# Mutating an antibody against an archaeal VapC toxin

The target is an archaeal VapC family toxin from a type II toxin-antitoxin system.

Target sequence: MSCWVRSAFLRSLSLRGCSGMSRVNFVLDTSVFIEHIVENAPFRSKAEELLRRGMRRETSVFVIPQVLSETLYVSSRIYRFAGVEEFNEKALEYVMWIAESFNVYDPVSLYVNAGELRKRLGIALTDCYVIASAEALGAKAVFARPEKEMLRVMGSVRDVVLFLAET

Starting antibody Fv, numbered sequentially along each chain: VH: QVQLVESGGGLVQPGRSLRLSCAASGFDYIDLFDHWVRQVPGKGLEWVSGISYDGNLKVYADFVKGRFTIARDNAKNSLFLQMNSLRAEDTALYYCAKDIVIRDSDFIFEFVWGQGTTVTVSS VL: AIQMTQSPSSLSASVGDRVTITCRTSQTADNDLNWYQQKPGKAPKLLIYDASKLQSGVPSRFSGSGYGTDFTLTISSLQPEDFATYFCQQLGSGPRAFGQGTKVEIK

Modelled complex:
């Protein structure tokens, strides 16, 4: 019987829990991408490692459209302040790379869930989008460091947020 | 919170040299561009020189080109201005300044000032 | 080189007056423009950033407006502590350019 060649060890590995331990899902805030683009940023190496693992499919990395738009205009402004000549073109290339490399997450339920989180927590709407996405995906919402507003509500979000500054 | 402390100012004779230093302290910010800005008492502010965070772009006001050199040391988080061939009109209060980005509820672009160091060029 | 022109260069006003200072740049600043207050012997104090955002601890009688090349600082009701020199500053375009200053004096 072909089913008798499967060992007890292989059956235990086929349990959903064993397979799930190696697959960690992340939803990345704009601050993670901003740490990545500036060589002297305090948490650049941590951001780079997280993105590299996502590109290798060791983890699932998600990004929401609101973060893509925010990354475009923030990175363009950063490049301009840093003296980069074709600053907006460089920002666009970076955002297109993100969108091509990772999973874009944009279901209609996200907009409702982020709005309800905004109502409940009173933190920035863009942060609510990232956190709501992470909750829906069973993922960690990754930020570079805690924001002042987020510290106030940390007890409510601690199970879902992860900070590069604390890793 | 970023703090900038200038040093190296003093009284020098025309034609001599002086080196200004600026030490930056603080954490949790992204460093973009550093500057030297000067002010004659009772007069306006004059931008003197700037350097990108990676040191690859150095820019000078026309009135200091060929005489002043800007540099930074990323390991020591320090900014420098080497001032050669000093003239009486270089007499001013010299500020170091830093463009940074921090995240609070949004991305905040700040221009942070030091307290200044006085340079007097006089016989 | 960016040219920044403030108007007027000086003015005399009484306590309670509305004061308006303008700043014009030769190249677009988008909203990357700061307003500073400076008193003799002191470093500049930031009042307004991003053209219109009030810095923490600055009284609400100060406001800023503008986008692109034309910007305005307004003091809605001048107070005795507001007699100072005011500067605009353009950020994000190579050399950080400064306005020449506007001295606000008591009448």
């Amino acid at each position: 019987m072909s089913c008798w060649v499967r060992s007890a060890f292989l059956r235990s590995l086929s349990l959903r829990g064993c397979s799930g331990m190696s697959r960690v899902n992340f939803v990345l805030d704009t601050s993670v991408f901003i740490e990545h683009i500036v060589e002297n940023a305090p948490f650049r190496s941590k951001a780079e490692e997280l993105l590299r693992r996502g590109m290798r499919r060791e983890t699932s990395v998600f990004v929401i459209p609101q973060v893509l738009s925010e990354t475009l205009y923030v990175s363009s402004r950063i490049y301009r302040f840093a003296g980069v000549e074709e600053f907006n073109e460089k920002a666009l290339e970076y955002v297109m790379w993100i969108a091509e490399s990772f999973n874009v997450y944009d279901p209609v339920s996200l907009y409702v869930n982020a709005g309800e989180l905004r109502k409940r927590l009173g933190i920035a709407l863009t942060d609510c989008y990232v956190i709501a996405s992470a909750e829906a995906l069973g993922a960690k919402a990754v930020f570079a460091r805690p924001e002042k507003e987020m510290l106030r509500v940390m007890g409510s979000v601690r199970d879902v947020v992860l900070f590069l500054a604390e890793t | 919170q970023v703090q900038l402390v200038e040093s190296g100012g003093g009284l020098v004779q025309p034609g001599r040299s002086l080196r200004l230093s600026c030490a930056a302290s603080g954490f949790d910010y992204i460093d973009l561009f550093d500057h030297w800005v000067r002010q004659v008492p009772g007069k306006g502010l004059e931008w003197v020189s700037g350097i990108s965070y990676d040191g690859n772009l150095k820019v000078y006001a026309d009135f200091v080109k060929g005489r002043f050199t800007i540099a930074r040391d990323n390991a020591k988080n320090s900014l420098f201005l080497q001032m050669n061939s000093l003239r009486a009109e270089d007499t001013a209060l010299y500020y170091c300044a830093k463009d940074i980005v921090i995240r609070d509820s949004d991305f905040i672009f700040e221009f942070v000032w030091g307290q200044g160091t006085t340079v007097t060029v006089s016989s | 080189a960016i040219q920044m022109t403030q108007s007027p260069s000086s003015l005399s006003a009484s306590v309670g007056d509305r004061v308006t200072i303008t700043c014009r740049t030769s190249q677009t600043a988008d909203n990357d423009l700061n307003w500073y207050q400076q008193k003799p012997g002191k470093a500049p104090k930031l009042l307004i950033y991003d053209a219109s955002k009030l810095q923490s601890g600055v009284p609400s009688r100060f406001s800023g407006s503008g986008y692109g090349t034309d910007f305005t600082l307004t003091i809605s009701s001048l107070q005795p502590e507001d007699f100072a020199t005011y500067f605009c500053q353009q950020l994000g375009s190579g050399p950080r350019a400064f306005g020449q200053g506007t001295k606000v004096e008591i009448k």

All structures and changes in binding described here are computed predictions, not measurements.

## Mutant 1

Heavy D31N and F109L with light D50G give a poorer predicted binder than the starting design, our first baseline. Heavy Phe109 lies against target Arg77, Ile78 and Phe81, whereas leucine keeps only Phe81. Light Gly50 gives up a salt bridge to target Arg77, and heavy residue 31 stays peripheral. Lost packing and lost charge pairing may both contribute.

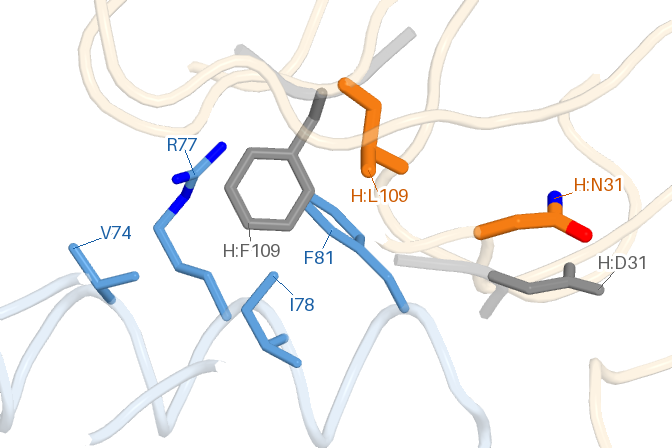
Heavy F109L and D31N with target Arg77, Ile78 and Phe81; old side chains are gray, new ones orange and target residues blue. Only one of the repeated predictions is pictured each time, with dashes for its possible hydrogen bonds; the text goes by what most predictions agree on, which may be fewer bonds.

## Mutant 2

Light R96W is predicted to diminish binding sharply. Light Arg96 donates a hydrogen bond to the backbone of target Phe81, while tryptophan finds no lasting contact. A long, flexible donor probably suits this spot better than a rigid ring.

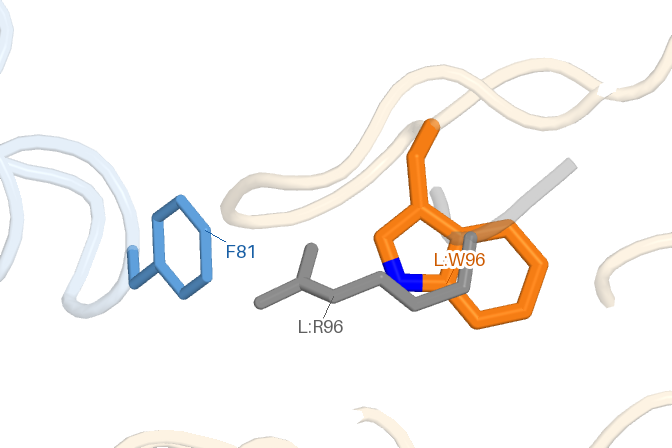
Light R96W with target Phe81.

## Mutant 3

With heavy I30P and D99F plus light G92L, predicted binding is reduced. Heavy Pro30 keeps target Val38 and trades Ile34 for Ala41, while heavy Phe99 meets target Phe81 as the aspartate did. Light Leu92 loses a backbone hydrogen bond to target Arg80, perhaps because leucine permits fewer backbone shapes than glycine. The individual effects cannot be separated.

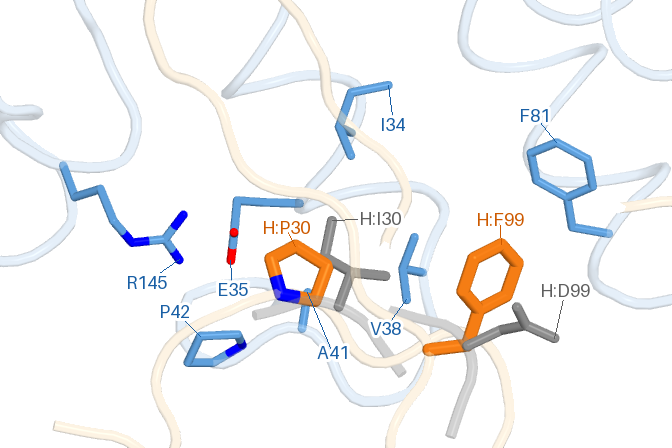
Heavy I30P and D99F with target Ile34, Val38, Ala41 and Phe81.

## Mutant 4

The heavy F109D mutant is predicted to bind far more weakly. It yields no reliable bound structure, so its contacts are unknown. Replacing the ring that covers target Ile78 and Phe81 plausibly costs hydrophobic packing and puts a charge where it is hard to bury, even with target Arg77 nearby.

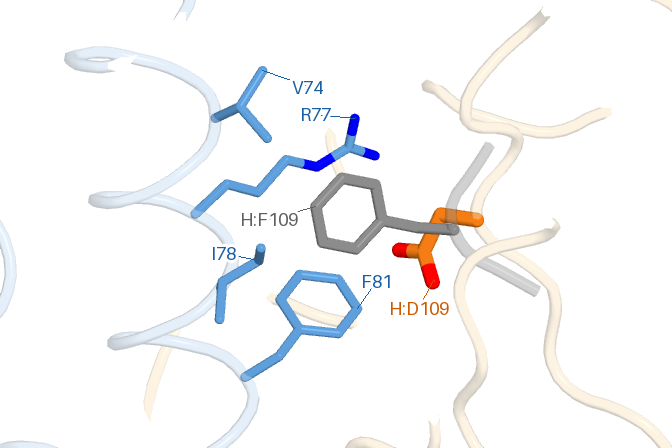
Heavy F109D laid onto the baseline's pose, with target Arg77, Ile78 and Phe81.

## Mutant 5

Heavy L32I is predicted to boost binding. Isoleucine retains the contacts with target Ile78 and Phe81 and adds Ala82; elsewhere, heavy Arg103 gains a salt bridge to target Glu70. Leucine and isoleucine share size and hydrophobicity, so branching closer to the backbone probably improves the fit. This becomes the baseline.

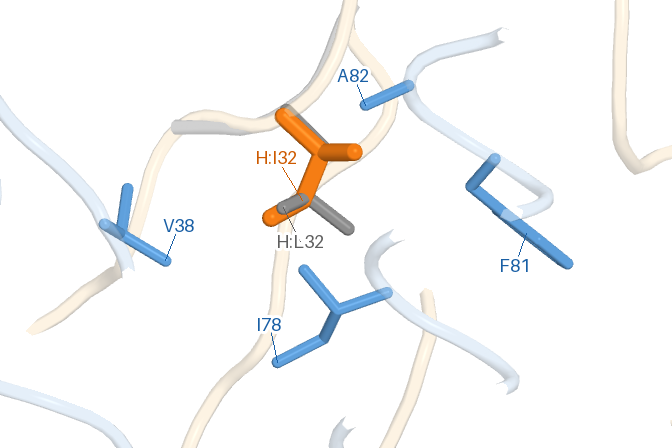
Heavy L32I with target Ile78, Phe81 and Ala82.

## Mutant 6

Heavy I30P, L57V and S105G together make a better predicted binder. Heavy Pro30 exchanges target Ile34 for Glu35 while keeping Val38 and Ala41. Heavy Val57 still meets target Gly83, and heavy Gly105 only grazes target Glu147. Proline may steady its loop and glycine may ease a turn, but neither is tested alone. All three mutations are carried forward.

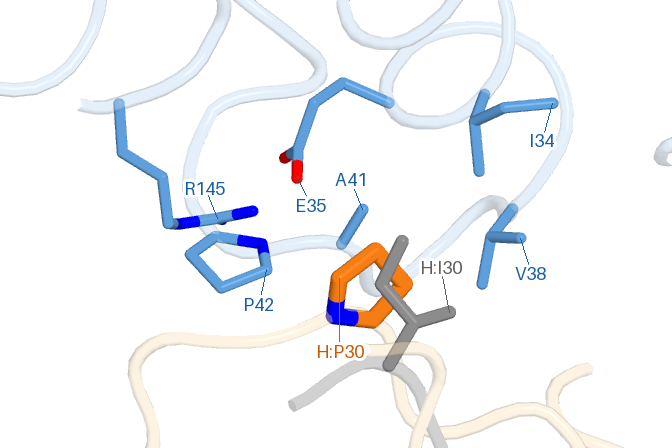
Heavy I30P with target Ile34, Glu35, Val38 and Ala41.

## Mutant 7

Combining heavy Y29E and E110Y with light R96Y greatly reduces predicted binding. Heavy Glu29 turns packing against target Arg145 into a salt bridge, and heavy residue 110 remains out of regular contact. Light Tyr96 loses the hydrogen bond to the target Phe81 backbone. That loss echoes mutant 2 and may outweigh the new charge pair.

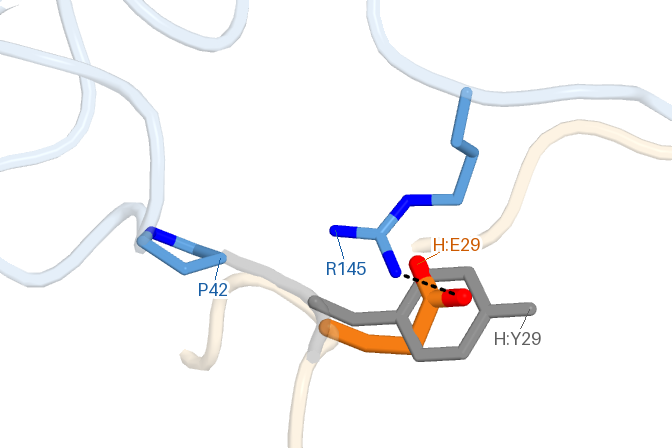
Heavy Y29E with target Pro42 and Arg145.

## Mutant 8

Heavy R103N and D104I with light S93V are predicted to diminish binding. Heavy Arg103 forms salt bridges with target Asp29, Glu70, Asp127 and Glu147; neutral asparagine merely rests against Glu147. Heavy residue 104 stays marginal, and light Val93 gains packing with target Arg80. Leaving the acidic cluster without a positive partner seems the likeliest cost.

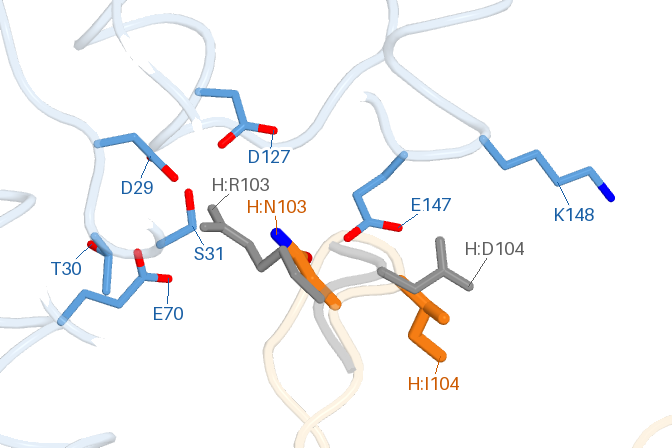
Heavy R103N and D104I with target Asp29, Glu70, Asp127 and Glu147.

## Mutant 9

Heavy D31T leaves predicted binding essentially unchanged. Both side chains only brush target Val38 and Asn40, so there is apparently little to gain or lose. The baseline keeps its aspartate.

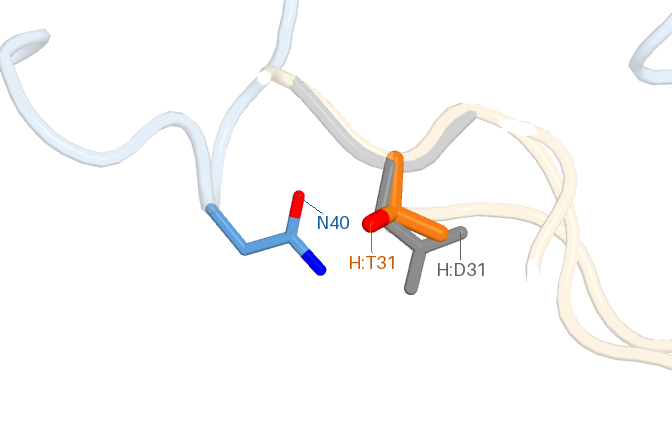
Heavy D31T with target Asn40.

## Mutant 10

Heavy P30Y and F109L plus light D50G produce a much poorer predicted binder. Heavy Tyr30 hydrogen-bonds to target Glu35 and swaps Val38 for Ile34. As in mutant 1, however, heavy Leu109 loses target Ile78 and light Gly50 cannot pair with target Arg77. These recurring losses are likely contributors, though removing the proline may also hurt.

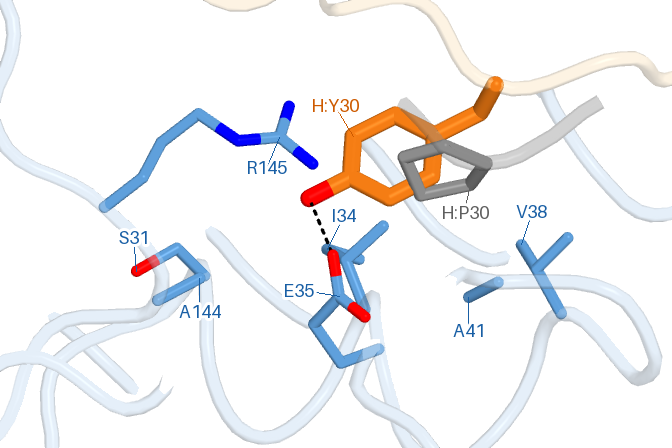
Heavy P30Y with target Ile34, Glu35, Val38 and Ala41.

## Mutant 11

Carrying heavy P30S and Y53Q and light D50P, this mutant is predicted to bind much more weakly. Heavy Ser30 holds target Val38 but lets go of Glu35 and Ala41. Heavy Gln53 leaves target Val38 and Ala82, keeping Glu39 and adding Asn40. Light Pro50 forfeits the salt bridge to target Arg77, probably compounding the loss of nonpolar contact.

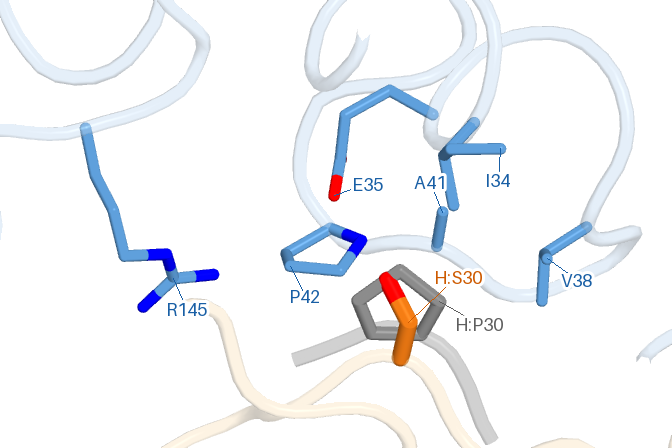
Heavy P30S with target Glu35, Val38 and Ala41.

## Mutant 12

After heavy Y29L, R103T and F107Q, predicted binding is greatly reduced. Heavy Leu29 still leans on target Arg145, but heavy Thr103 makes no salt bridges. Heavy Phe107 nestles among target Thr30, Ser31, Ile34, Glu70 and Val74, none of which glutamine engages consistently. Vacating both the acidic cluster and this adjoining pocket could explain the large drop.

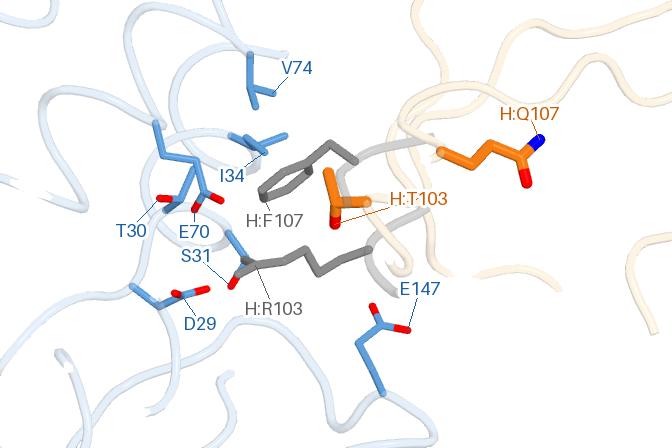
Heavy R103T and F107Q with target Asp29, Ile34, Glu70, Val74 and Glu147.

## Mutant 13

With heavy D54S, R103K and D104E, predicted binding is improved. Heavy Ser54 removes a negative charge beside target Glu39, presumably easing repulsion. Heavy Lys103 preserves the salt bridges to target Asp29, Asp127 and Glu147, though not Glu70. Heavy Glu104, a methylene longer than aspartate, lies against target Lys148 and hydrogen-bonds to its backbone. Heavy Asp31 also gains hydrogen bonds to target Asn40. Any of the three mutations could contribute, and all enter the baseline.

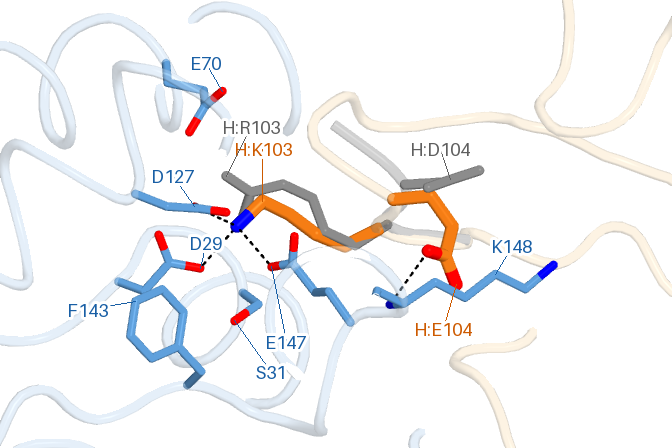
Heavy R103K and D104E with target Asp29, Asp127, Glu147 and Lys148.

## Mutant 14

Heavy F27V, Y53L and F107Y yield a far poorer predicted binder. Heavy Phe27 spans target Asn40, Ala41 and Pro42, whereas valine scarcely reaches Pro42. Heavy Leu53 loses target Glu39. Heavy Tyr107 keeps most pocket contacts and hydrogen-bonds to the backbone of target Ser31. Removing two aromatic rings may be responsible, although burying the new hydroxyl could also be costly.

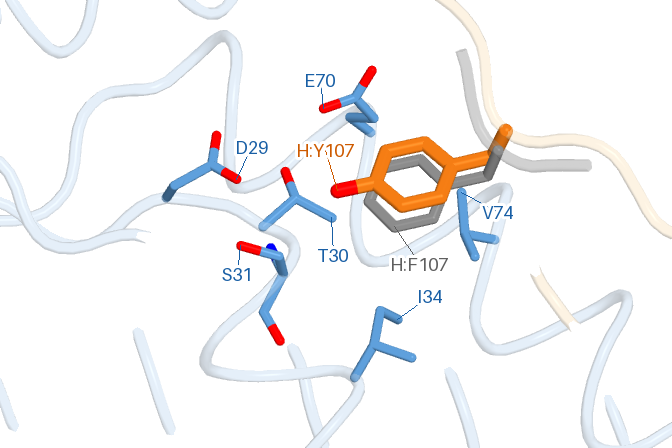
Heavy F107Y with target Thr30, Ser31, Ile34, Glu70 and Val74.

## Mutant 15

Heavy D31Q and K103R with light R96Y reduce predicted binding. Heavy Gln31 maintains the bonds to target Asn40, and heavy Arg103 regains target Glu70. Light Tyr96 hydrogen-bonds to the target Phe81 backbone this time, but both it and light Asp32 lose packing against that residue. The hydrogen bond alone thus seems insufficient to replace light Arg96.

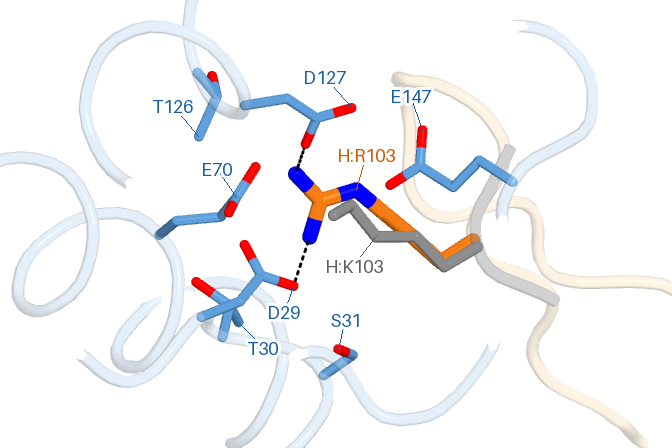
Heavy K103R with target Asp29, Glu70, Asp127 and Glu147.

## Mutant 16

Heavy D31Q, I100V and K103R leave predicted binding about the same. Heavy Gln31 touches target Asn40 without hydrogen bonds, heavy residue 100 has no stable contact before or after, and heavy Arg103 again adds target Glu70. Either positive residue appears acceptable at heavy 103, and the comparison points to light R96Y as the liability in mutant 15. The baseline stands.

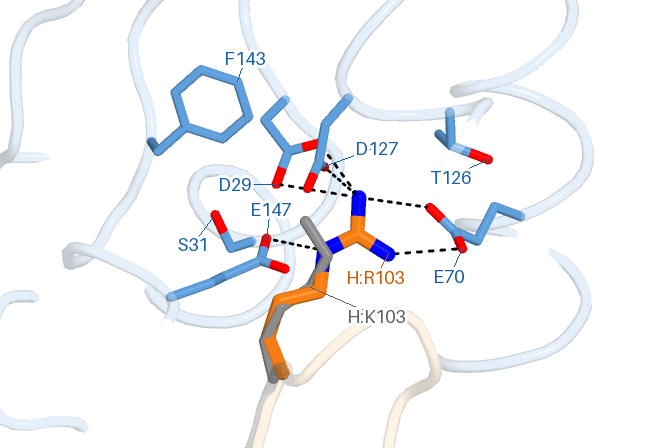
Heavy K103R with target Asp29, Glu70, Asp127, Phe143 and Glu147.

## Mutant 17

Heavy D31E makes no appreciable difference to predicted binding. Glutamate reproduces the aspartate's packing and hydrogen bonds with target Asn40. One bond joins the two backbones, which may help explain why side-chain length matters little. The mutation is not kept.

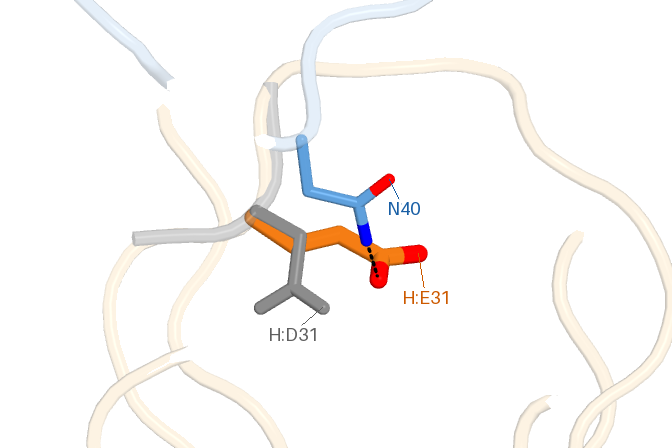
Heavy D31E with target Asn40.

## The final design

Mutant 13 is the best overall and is predicted to bind far more tightly than the start, with a confidently modelled interface. It carries heavy I30P, L32I, D54S, L57V, R103K, D104E and S105G, with the light chain unchanged.

Final sequence: VH: QVQLVESGGGLVQPGRSLRLSCAASGFDYPDIFDHWVRQVPGKGLEWVSGISYSGNVKVYADFVKGRFTIARDNAKNSLFLQMNSLRAEDTALYYCAKDIVIKEGDFIFEFVWGQGTTVTVSS VL: AIQMTQSPSSLSASVGDRVTITCRTSQTADNDLNWYQQKPGKAPKLLIYDASKLQSGVPSRFSGSGYGTDFTLTISSLQPEDFATYFCQQLGSGPRAFGQGTKVEIK

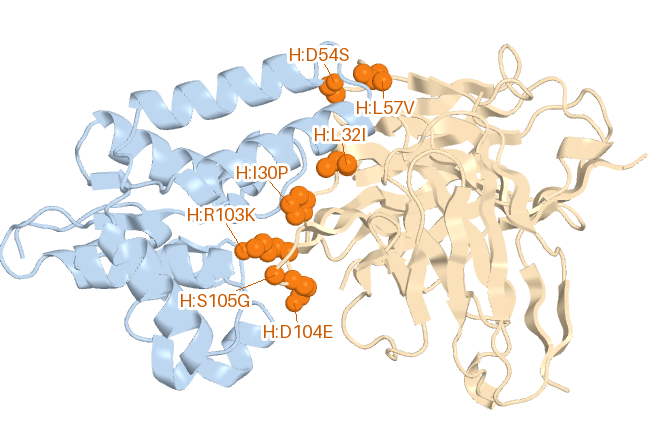
The final complex, with the target pale blue, the binder pale orange and side chains that differ from the start as orange spheres.

## What this target wants from a binder

Around target Arg77, Ile78 and Phe81, the predictions favor hydrophobic packing edged by polar partners. Single mutations support heavy Phe109, heavy Ile32 and light Arg96, while combined mutants suggest keeping light Asp50 opposite target Arg77.

At the target's acidic cluster of Asp29, Asp127 and Glu147, they favor lysine or arginine at heavy 103, with heavy Phe107 in the neighboring pocket. Along target residues 35 to 42, they favor aromatic heavy Phe27 and Tyr53, compact heavy Pro30 and neutral heavy Ser54; near target Lys148, the longer heavy Glu104. These preferences rest on grouped mutations and are less certain. Heavy 31 tolerates several polar side chains.

The predictions argue against aspartate at heavy 109, aromatics at light 96, neutral residues at heavy 103 or light 50, and trimming the interface's aromatic rings. A new hydrogen bond or salt bridge elsewhere does not rescue the mutants that give up these contacts.